Client: The site on DUF4136 domain-containing protein, from Flavobacteriaceae, poses a mixed chemical problem. Tyrosines and a proline offer greasy, aromatic surface, while acids and arginines sit close by and want charged partners. The binder is a three-helix minibinder, itself crowded with lysine and arginine. What does each part of the site want from it? These are the two chains, each numbered from its first residue.
Target sequence: MKFIPFLLFFLILTSCNAPQAVYDYDQQINFSQYQTFDIYPDLRTGLSQLDEERLIKSARHQLQNKSLSHSTNPDLYLNIYSEEYRQQSDSRLGIGVGGGSRNVGVGVSGGIPLGGPETYLRLTFDLIDAKTDALVWQAVVESSFDLNASPTERQKRFDQIVQKALAGYPPKR
Starting binder sequence: SFEKLLKEFKKEAKKAKTYEEVEELYKAVKKQSRKQEDIFREAYRRNGGRLKAKEVRKAYKQYRKLRKVLLKLYRRLREMQ

Predicted complex (target, then binder):
Amino acid sequence: MKFIPFLLFFLILTSCNAPQAVYDYDQQINFSQYQTFDIYPDLRTGLSQLDEERLIKSARHQLQNKSLSHSTNPDLYLNIYSEEYRQQSDSRLGIGVGGGSRNVGVGVSGGIPLGGPETYLRLTFDLIDAKTDALVWQAVVESSFDLNASPTERQKRFDQIVQKALAGYPPKR
Amino acid sequence: SFEKLLKEFKKEAKKAKTYEEVEELYKAVKKQSRKQEDIFREAYRRNGGRLKAKEVRKAYKQYRKLRKVLLKLYRRLREMQ
């Protein structure tokens, strides 16, 4: 019984760090018609050149796991654009509020925050019908992002962001 | 105005016949598309990342109209090679 509260506490912490996604799509589209993709020509995400390449590499790899193959004459184009913003971290262990809890020093919005502003990325993933130029599917993913992360950690984070985005494709019935 | 500029680009796209003419127009539309993308990005940031805000929807629609012209020119250039 003493370990159940500790396990529940640990599970709450892990959920606060996950990327968050919102999806939208054209409800009149049969997505099974799409078999091929390419990256939107002259794509500009707003990230550094190296981070943009990490993101695109991840997106290409993971789209192929969605029964889409790469083609230079595709059914779908993927466009991605990003926004970087800063806000005070709400992941002060993500569990406590107010002065009366066991997490007083970490969960207080009126107290001193645990560290400085965190960087967040908001990435928008657009799938565009190559014939009609219609936006048929969109995911908006928001994620914390460590500006000081190593190349390997950066790649892992982009893999998580892309995985979260593509979890909504194809849209469920 | 944006609509005047878009109309002119569409007219020039119909006139362009050679690879060089299409390529020159592609570069011009690309430059304008990047400017319109920056307008959209600024509107998006200014409105707290809300895609449904009026300012953001307008800027996004204009950006998409330019990207549509750019994509057609891109495909033409590929087909001429």
């Amino acid at each position: 019984m003493k370990f159940i509260p500790f396990l529940l506490f640990f599970l709450i912490l892990t959920s606060c760090n996950a990327p968050q996604a919102v999806y939208d799509y054209d409800q009149q589209i049969n997505f099974s018609q799409y078999q091929t993709f390419d990256i939107y020509p002259d794509l500009r995400t707003g990230l550094s050149q190296l981070d943009e390449e990490r993101l695109i590499k991840s997106a290409r790899h993971q789209l192929q796991n969605k029964s889409l193959s790469h083609s230079t004459n595709p059914d779908l184009y993927l466009n991605i654009y990003s926004e970087e913003y800063r806000q005070q971290s709400d992941s002060r262990l993500g569990i406590g509020v107010g002065g009366g809890s066991r997490n007083v020093g970490v969960g207080v919005s009126g107290g001193i925050p645990l560290g400085g502003p965190e960087t967040y990325l908001r990435l928008t993933f657009d799938l565009i019908d190559a014939k009609t130029d219609a936006l048929v599917w969109q995911a908006v993913v928001e994620s914390s992002f460590d500006l000081n992360a190593s190349p390997t950690e950066r790649q892992k984070r982009f893999d998580q962001i892309v995985q979260k985005a593509l979890a909504g494709y194809p849209p469920k019935r | 105005s944006f609509e005047k500029l878009l109309k002119e680009f569409k007219k020039e796209a119909k006139k362009a016949k050679t690879y060089e003419e299409v390529e020159e127009l592609y570069k011009a539309v690309k430059k304008q598309s990047r400017k319109q993308e920056d307008i959209f990005r600024e509107a998006y940031r200014r409105n707290g990342g809300r895609l449904k805000a009026k300012e953001v929807r307008k800027a996004y629609k204009q950006y998409r109209k330019l990207r549509k012209v750019l994509l057609k020119l891109y495909r033409r250039l590929r087909e001429m090679q």

Consultant: Take every structure and every binding outcome here as a computed prediction, not a measurement. Helices 2 and 3 of the binder make the modelled contacts. I call the best design so far the parent, and the starting binder is the first one.

Client: Start with helix 3, and a variant that pairs R67I with L71P. What do those residues do in the parent?

Consultant: The binder's Arg67 packs on the target's Tyr40 and hydrogen-bonds to the backbone of Pro41, while Leu71 packs on the target's Pro41 and Tyr77. The pair comes out behind in the prediction, so the parent stays. The model finds no pose it trusts, which leaves no new contacts to read. Proline tends to break helices, a likely problem at 71, but the two changes can't be separated.

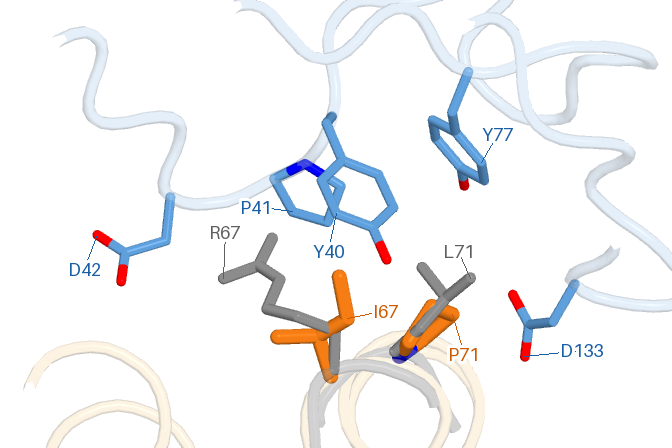
Close-up of R67I and L71P laid onto the earlier design's pose, with the old side chains gray, the new ones orange, and the target's Tyr40, Pro41, Asp42 and Tyr77 blue. Only one of the repeated predictions is pictured each time, with dashes for its possible hydrogen bonds; the text counts only contacts that most of the models share.

Client: Next, F40W on helix 2 together with R64P on helix 3.

Consultant: The binder's Phe40 packs on the target's Tyr81. Arg64 packs on the target's Ile128 and hydrogen-bonds to the backbone of Asp133. In the prediction this variant, too, comes out behind the parent, again without a reliable pose. Proline in mid-helix is a plausible culprit, and the tryptophan can't be judged on its own here.

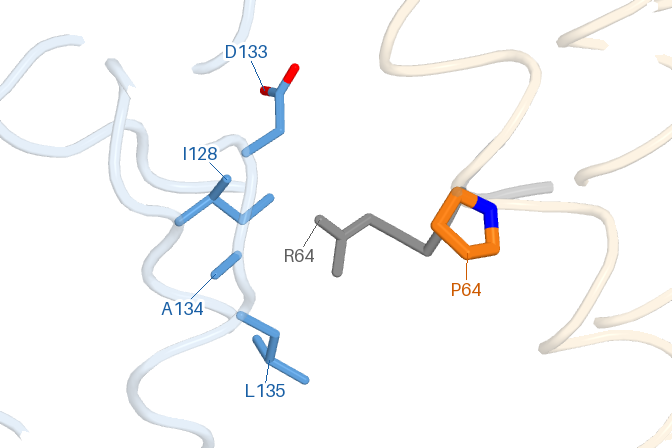
Close-up of R64P laid onto the earlier design's pose, with the target's Ile128, Asp133, Ala134 and Leu135.

Client: Then R45F on helix 2, with Y74N on helix 3?

Consultant: The binder's Arg45 makes only a glancing contact with the target's Glu83, whereas Tyr74 packs on the target's Pro41. The parent holds, because the double change comes out behind in the prediction. No dependable interface emerges. Asparagine is smaller and more polar than tyrosine, so it probably suits a proline less well, though R45F may share the blame.

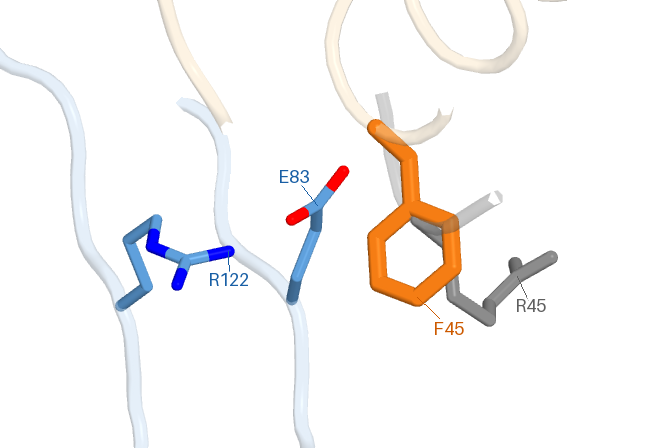
Close-up of R45F, with the target's Glu83 and Arg122.

Client: What about F40M alone?

Consultant: That isolates the Phe40 contact with the target's Tyr81. Methionine comes out behind in the prediction, and the parent is kept. The modelled pose is too uncertain to show what Met40 touches. Methionine is greasy but has no aromatic ring to set against the tyrosine, which may be the reason.

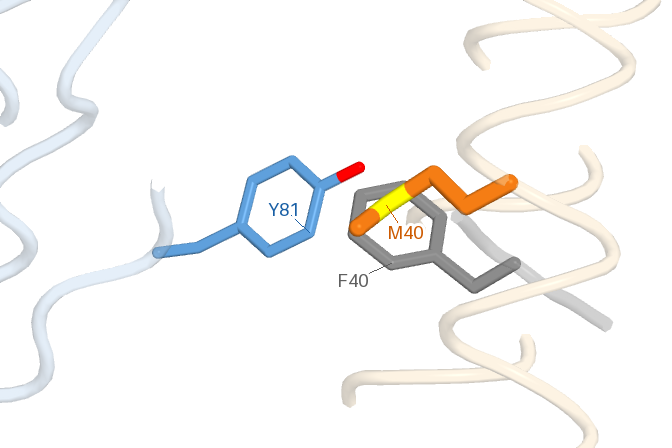
Close-up of F40M, with the target's Tyr81.

Client: Now R41K on helix 2 and L71K on helix 3.

Consultant: The side chain of the binder's Arg41 hydrogen-bonds to the backbone of the target's Arg44, Thr45 and Ser82, and it packs on Tyr81. Leu71 still covers the target's Pro41 and Tyr77. Together the lysines come out behind in the prediction, so neither is carried forward. Their contacts can't be read with confidence. A charge at 71 probably fits poorly against proline and tyrosine, but the share due to R41K is unknown.

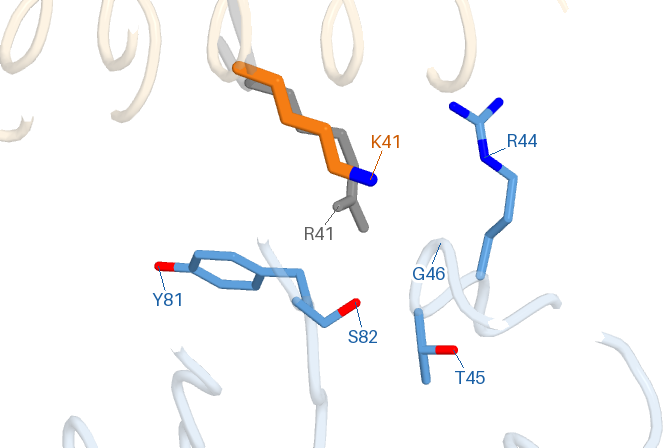
Close-up of R41K laid onto the earlier design's pose, with the target's Arg44, Thr45, Gly46, Tyr81 and Ser82.

Client: R34W and R45H, both on helix 2?

Consultant: The binder's Arg34 forms a salt bridge with the target's Asp42 and packs on Arg44, although that places two positive charges close together. Arg45 only grazes the target's Glu83. Compared with the parent, the variant comes out behind in the prediction, with no trustworthy pose. Tryptophan can't replace the lost salt bridge, a likely cost, but R45H is mixed into the result.

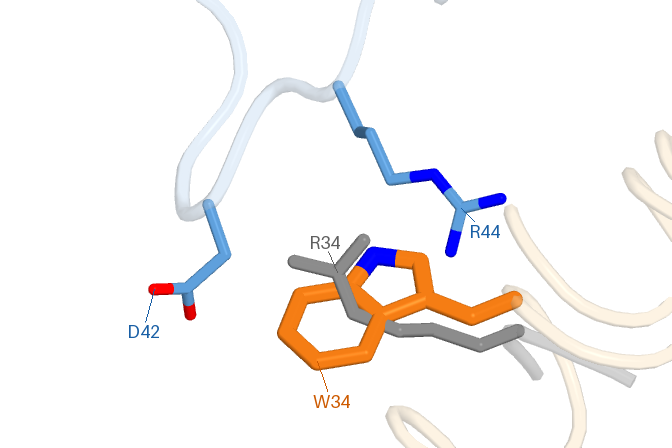
Close-up of R34W, with the target's Asp42 and Arg44.

Client: E37L, one turn of helix 2 further along?

Consultant: The binder's Glu37 has just a slight contact with the target's Arg44. Even so, leucine comes out behind in the prediction, and the parent stands. The model offers no firm placement for it. The likely reason is charge: an acid near an arginine is favorable, and leucine removes it.

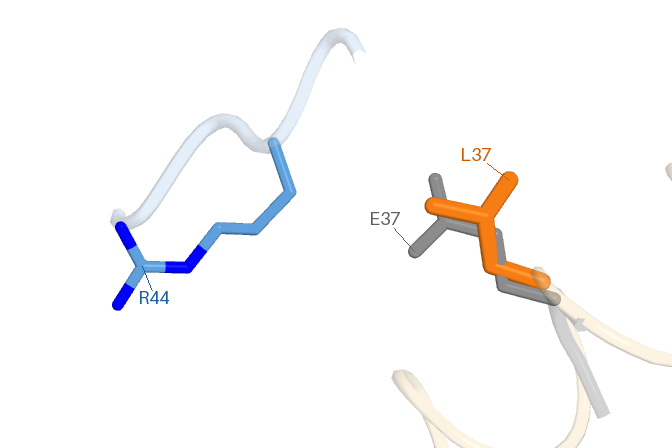
Close-up of E37L, with the target's Arg44.

Client: Two tyrosines to arginine, then: Y44R on helix 2 and Y63R on helix 3.

Consultant: The binder's Tyr44 packs on the target's Arg122, and Tyr63 hydrogen-bonds to Asn79. Swapping both comes out behind the parent in the prediction, and the interface is not confidently resolved. Arg44 on the binder would bring a positive charge towards the target's Arg122, which may hurt, but the part played by Y63R is unclear.

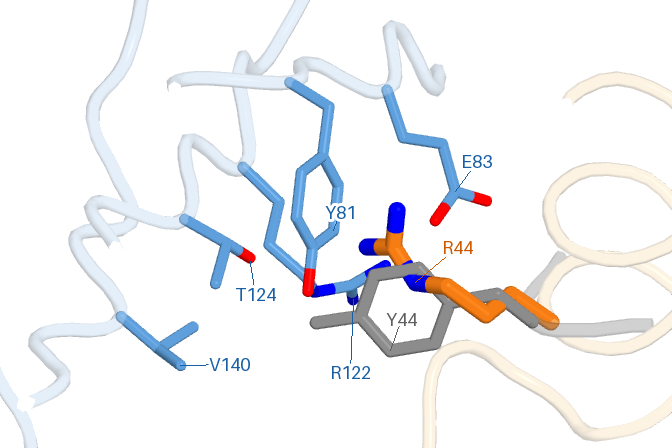
Close-up of Y44R laid onto the earlier design's pose, with the target's Tyr81, Glu83, Arg122, Thr124 and Val140.

Client: L70F on helix 3?

Consultant: Leu70 has no steady contact with the target. Phenylalanine comes out far ahead in the prediction, so L70F enters the parent. Phe70 now packs on the target's Pro41 and Asp42, and the binder's Glu37 packs on Arg44, while Lys30 loses its salt bridge with Asp42. The larger aromatic side chain probably covers the proline in a way leucine did not.

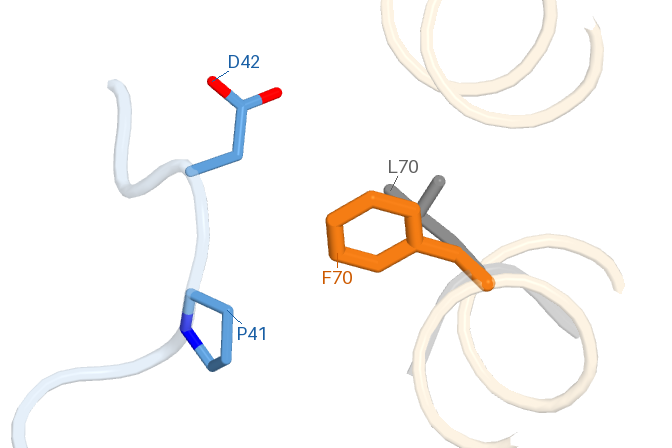
Close-up of L70F, with the target's Pro41 and Asp42.

Client: With Phe70 in place, consider Y44H.

Consultant: In this parent, the binder's Tyr44 packs on the target's Tyr81 and hydrogen-bonds to Thr124. Histidine comes out behind in the prediction and is dropped. His44 only brushes the target's Glu83 and Arg122. Losing both the packing and the hydrogen bond is the likely cause.

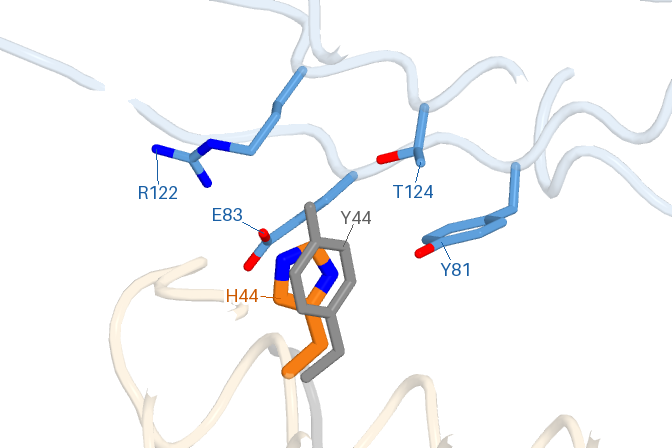
Close-up of Y44H in the design carrying Phe70, with the target's Tyr81, Glu83, Arg122 and Thr124.

Client: K30R on helix 2, with R67M on helix 3?

Consultant: The binder's Lys30 packs on the target's Asp42. Arg67 packs on Tyr40 and hydrogen-bonds to the backbone of Pro41. The pair comes out far ahead of the parent in the prediction, and both changes are carried forward. Arg30 keeps the Asp42 contact, while Met67 packs on the target's Tyr40 and Ile128. Phe70 also gains packing on Tyr40, and Tyr63 on Tyr81, though some neighboring contacts are lost. An uncharged, greasy side chain plausibly suits Tyr40 and Ile128, but the gain can't be divided between the two changes.

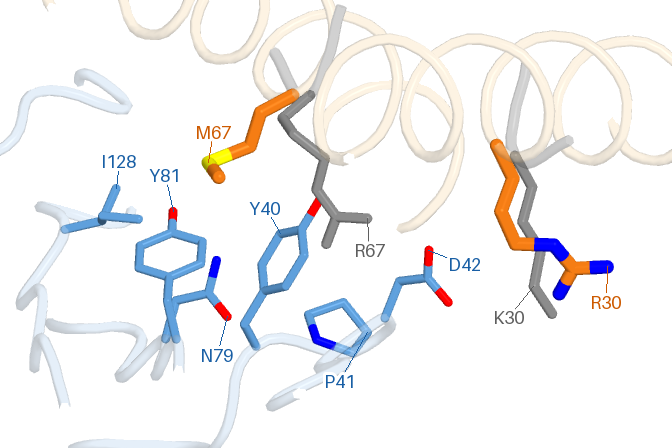
Close-up of K30R and R67M, with the target's Tyr40, Pro41, Asp42, Asn79, Tyr81 and Ile128.

Client: Back to position 37, this time E37D.

Consultant: Glu37 now forms a salt bridge with the target's Arg44. Aspartate comes out ahead in the prediction and joins the parent. It keeps the salt bridge and also packs on Arg44. Elsewhere, the binder's Leu51 gains packing on the target's Tyr81, and Tyr60 trades packing on Leu135 for a hydrogen bond to Asn79. The shorter acid keeps the needed charge, and probably sits better against the arginine.

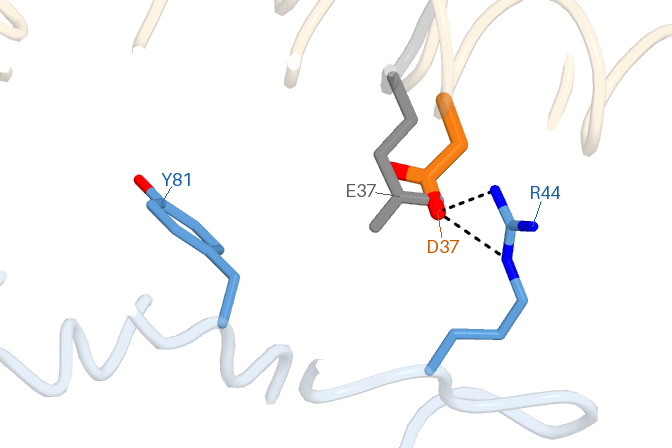
Close-up of E37D, with the target's Arg44 and Tyr81.

Client: L51M, in the loop between helices 2 and 3, with R78K near the end of helix 3?

Consultant: The binder's Leu51 packs on the target's Tyr81, and Arg78 on Thr72. This variant comes out behind the parent in the prediction. Met51 still packs on Tyr81, but Lys78 has no steady contact, and the binder's Arg75 loses its hydrogen bond to the target's Asn73. Tyr44 and Tyr60 gain packing, so the contacts give no clear explanation.

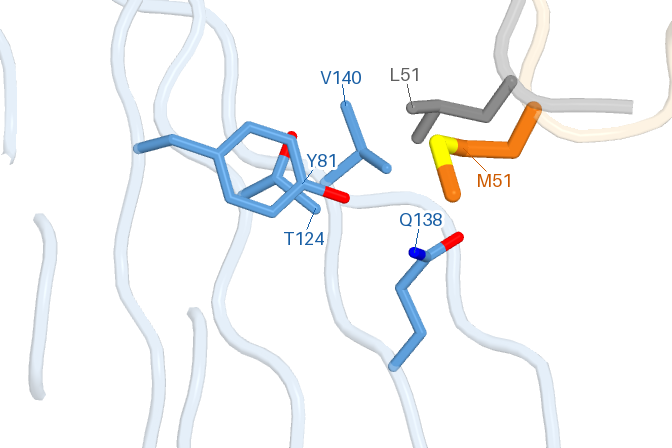
Close-up of L51M, with the target's Tyr81, Thr124, Gln138 and Val140.

Client: Does Y44H fare differently in this newer parent?

Consultant: Here the binder's Tyr44 packs on the target's Glu83. Histidine comes out far behind in the prediction, so Tyr44 stays. His44 does hydrogen-bond to Glu83, yet three contacts vanish elsewhere: Leu51 on Tyr81, the salt bridge from the binder's Lys52 to the target's Asp24, and Tyr60's hydrogen bond to Asn79. Those losses probably outweigh the new bond.

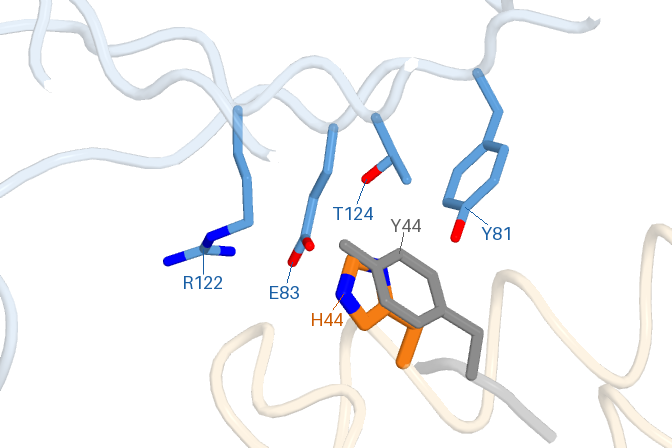
Close-up of Y44H in the design carrying Asp37, with the target's Tyr81, Glu83, Arg122 and Thr124.

Client: And R78K by itself?

Consultant: Arg78 packs on the target's Thr72. Lysine comes out level with the parent in the prediction, neither ahead nor behind, and is not adopted. Lys78 hardly meets Thr72, and Arg75 again loses its bond to Asn73. Both side chains are positive, which may be why little changes. It also makes L51M the likelier source of the earlier double variant's deficit.

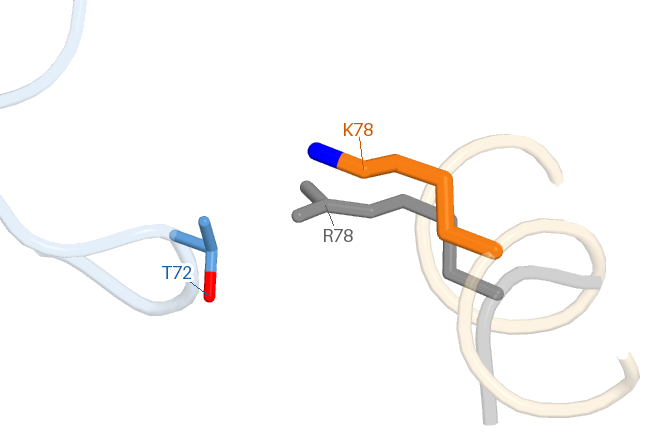
Close-up of R78K, with the target's Thr72.

Client: Which design does that leave in front?

Consultant: The parent carrying K30R, E37D, R67M and L70F, which comes out far ahead of the starting binder in the prediction.
Final binder sequence: SFEKLLKEFKKEAKKAKTYEEVEELYKAVRKQSRKQDDIFREAYRRNGGRLKAKEVRKAYKQYRKLMKVFLKLYRRLREMQ

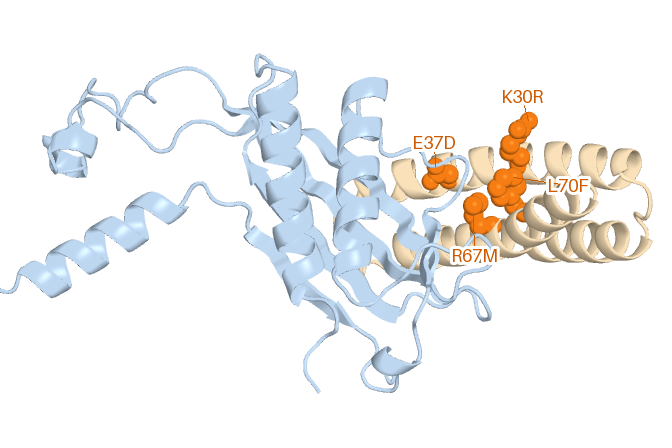
The whole final complex, with the target pale blue, the binder pale orange, and the side chains that differ from the start shown as orange spheres.

Client: So what does this target want from a binder?

Consultant: The predictions favor a greasy, partly aromatic patch on helix 3 facing the target's Tyr40, Pro41 and Tyr77. Phenylalanine at 70 has the clearest support, since it was changed alone. Leu71 and Tyr74 belong to the same patch, though their replacements were only tried alongside other changes. Methionine at 67 fits it too, but its gain came together with K30R.

Helix 2 needs matched charge. A short acid at 37 suits the target's Arg44, where leucine falls short. Asp38 also pairs with Arg44, and Arg34 with the target's Asp42; the first was never varied, and the second only in a pair. Nearby, phenylalanine at 40 is favored over methionine against Tyr81, and tyrosine at 44 over histidine in two different parents. Leucine at 51 looks preferable to methionine, with less certainty. Position 78 accepts either arginine or lysine.

What to avoid is losing the acid near Arg44 or trimming the aromatic side chains at 40 and 44. Prolines within helix 3 and a lysine at 71 also look unwise, though each was tested only in company.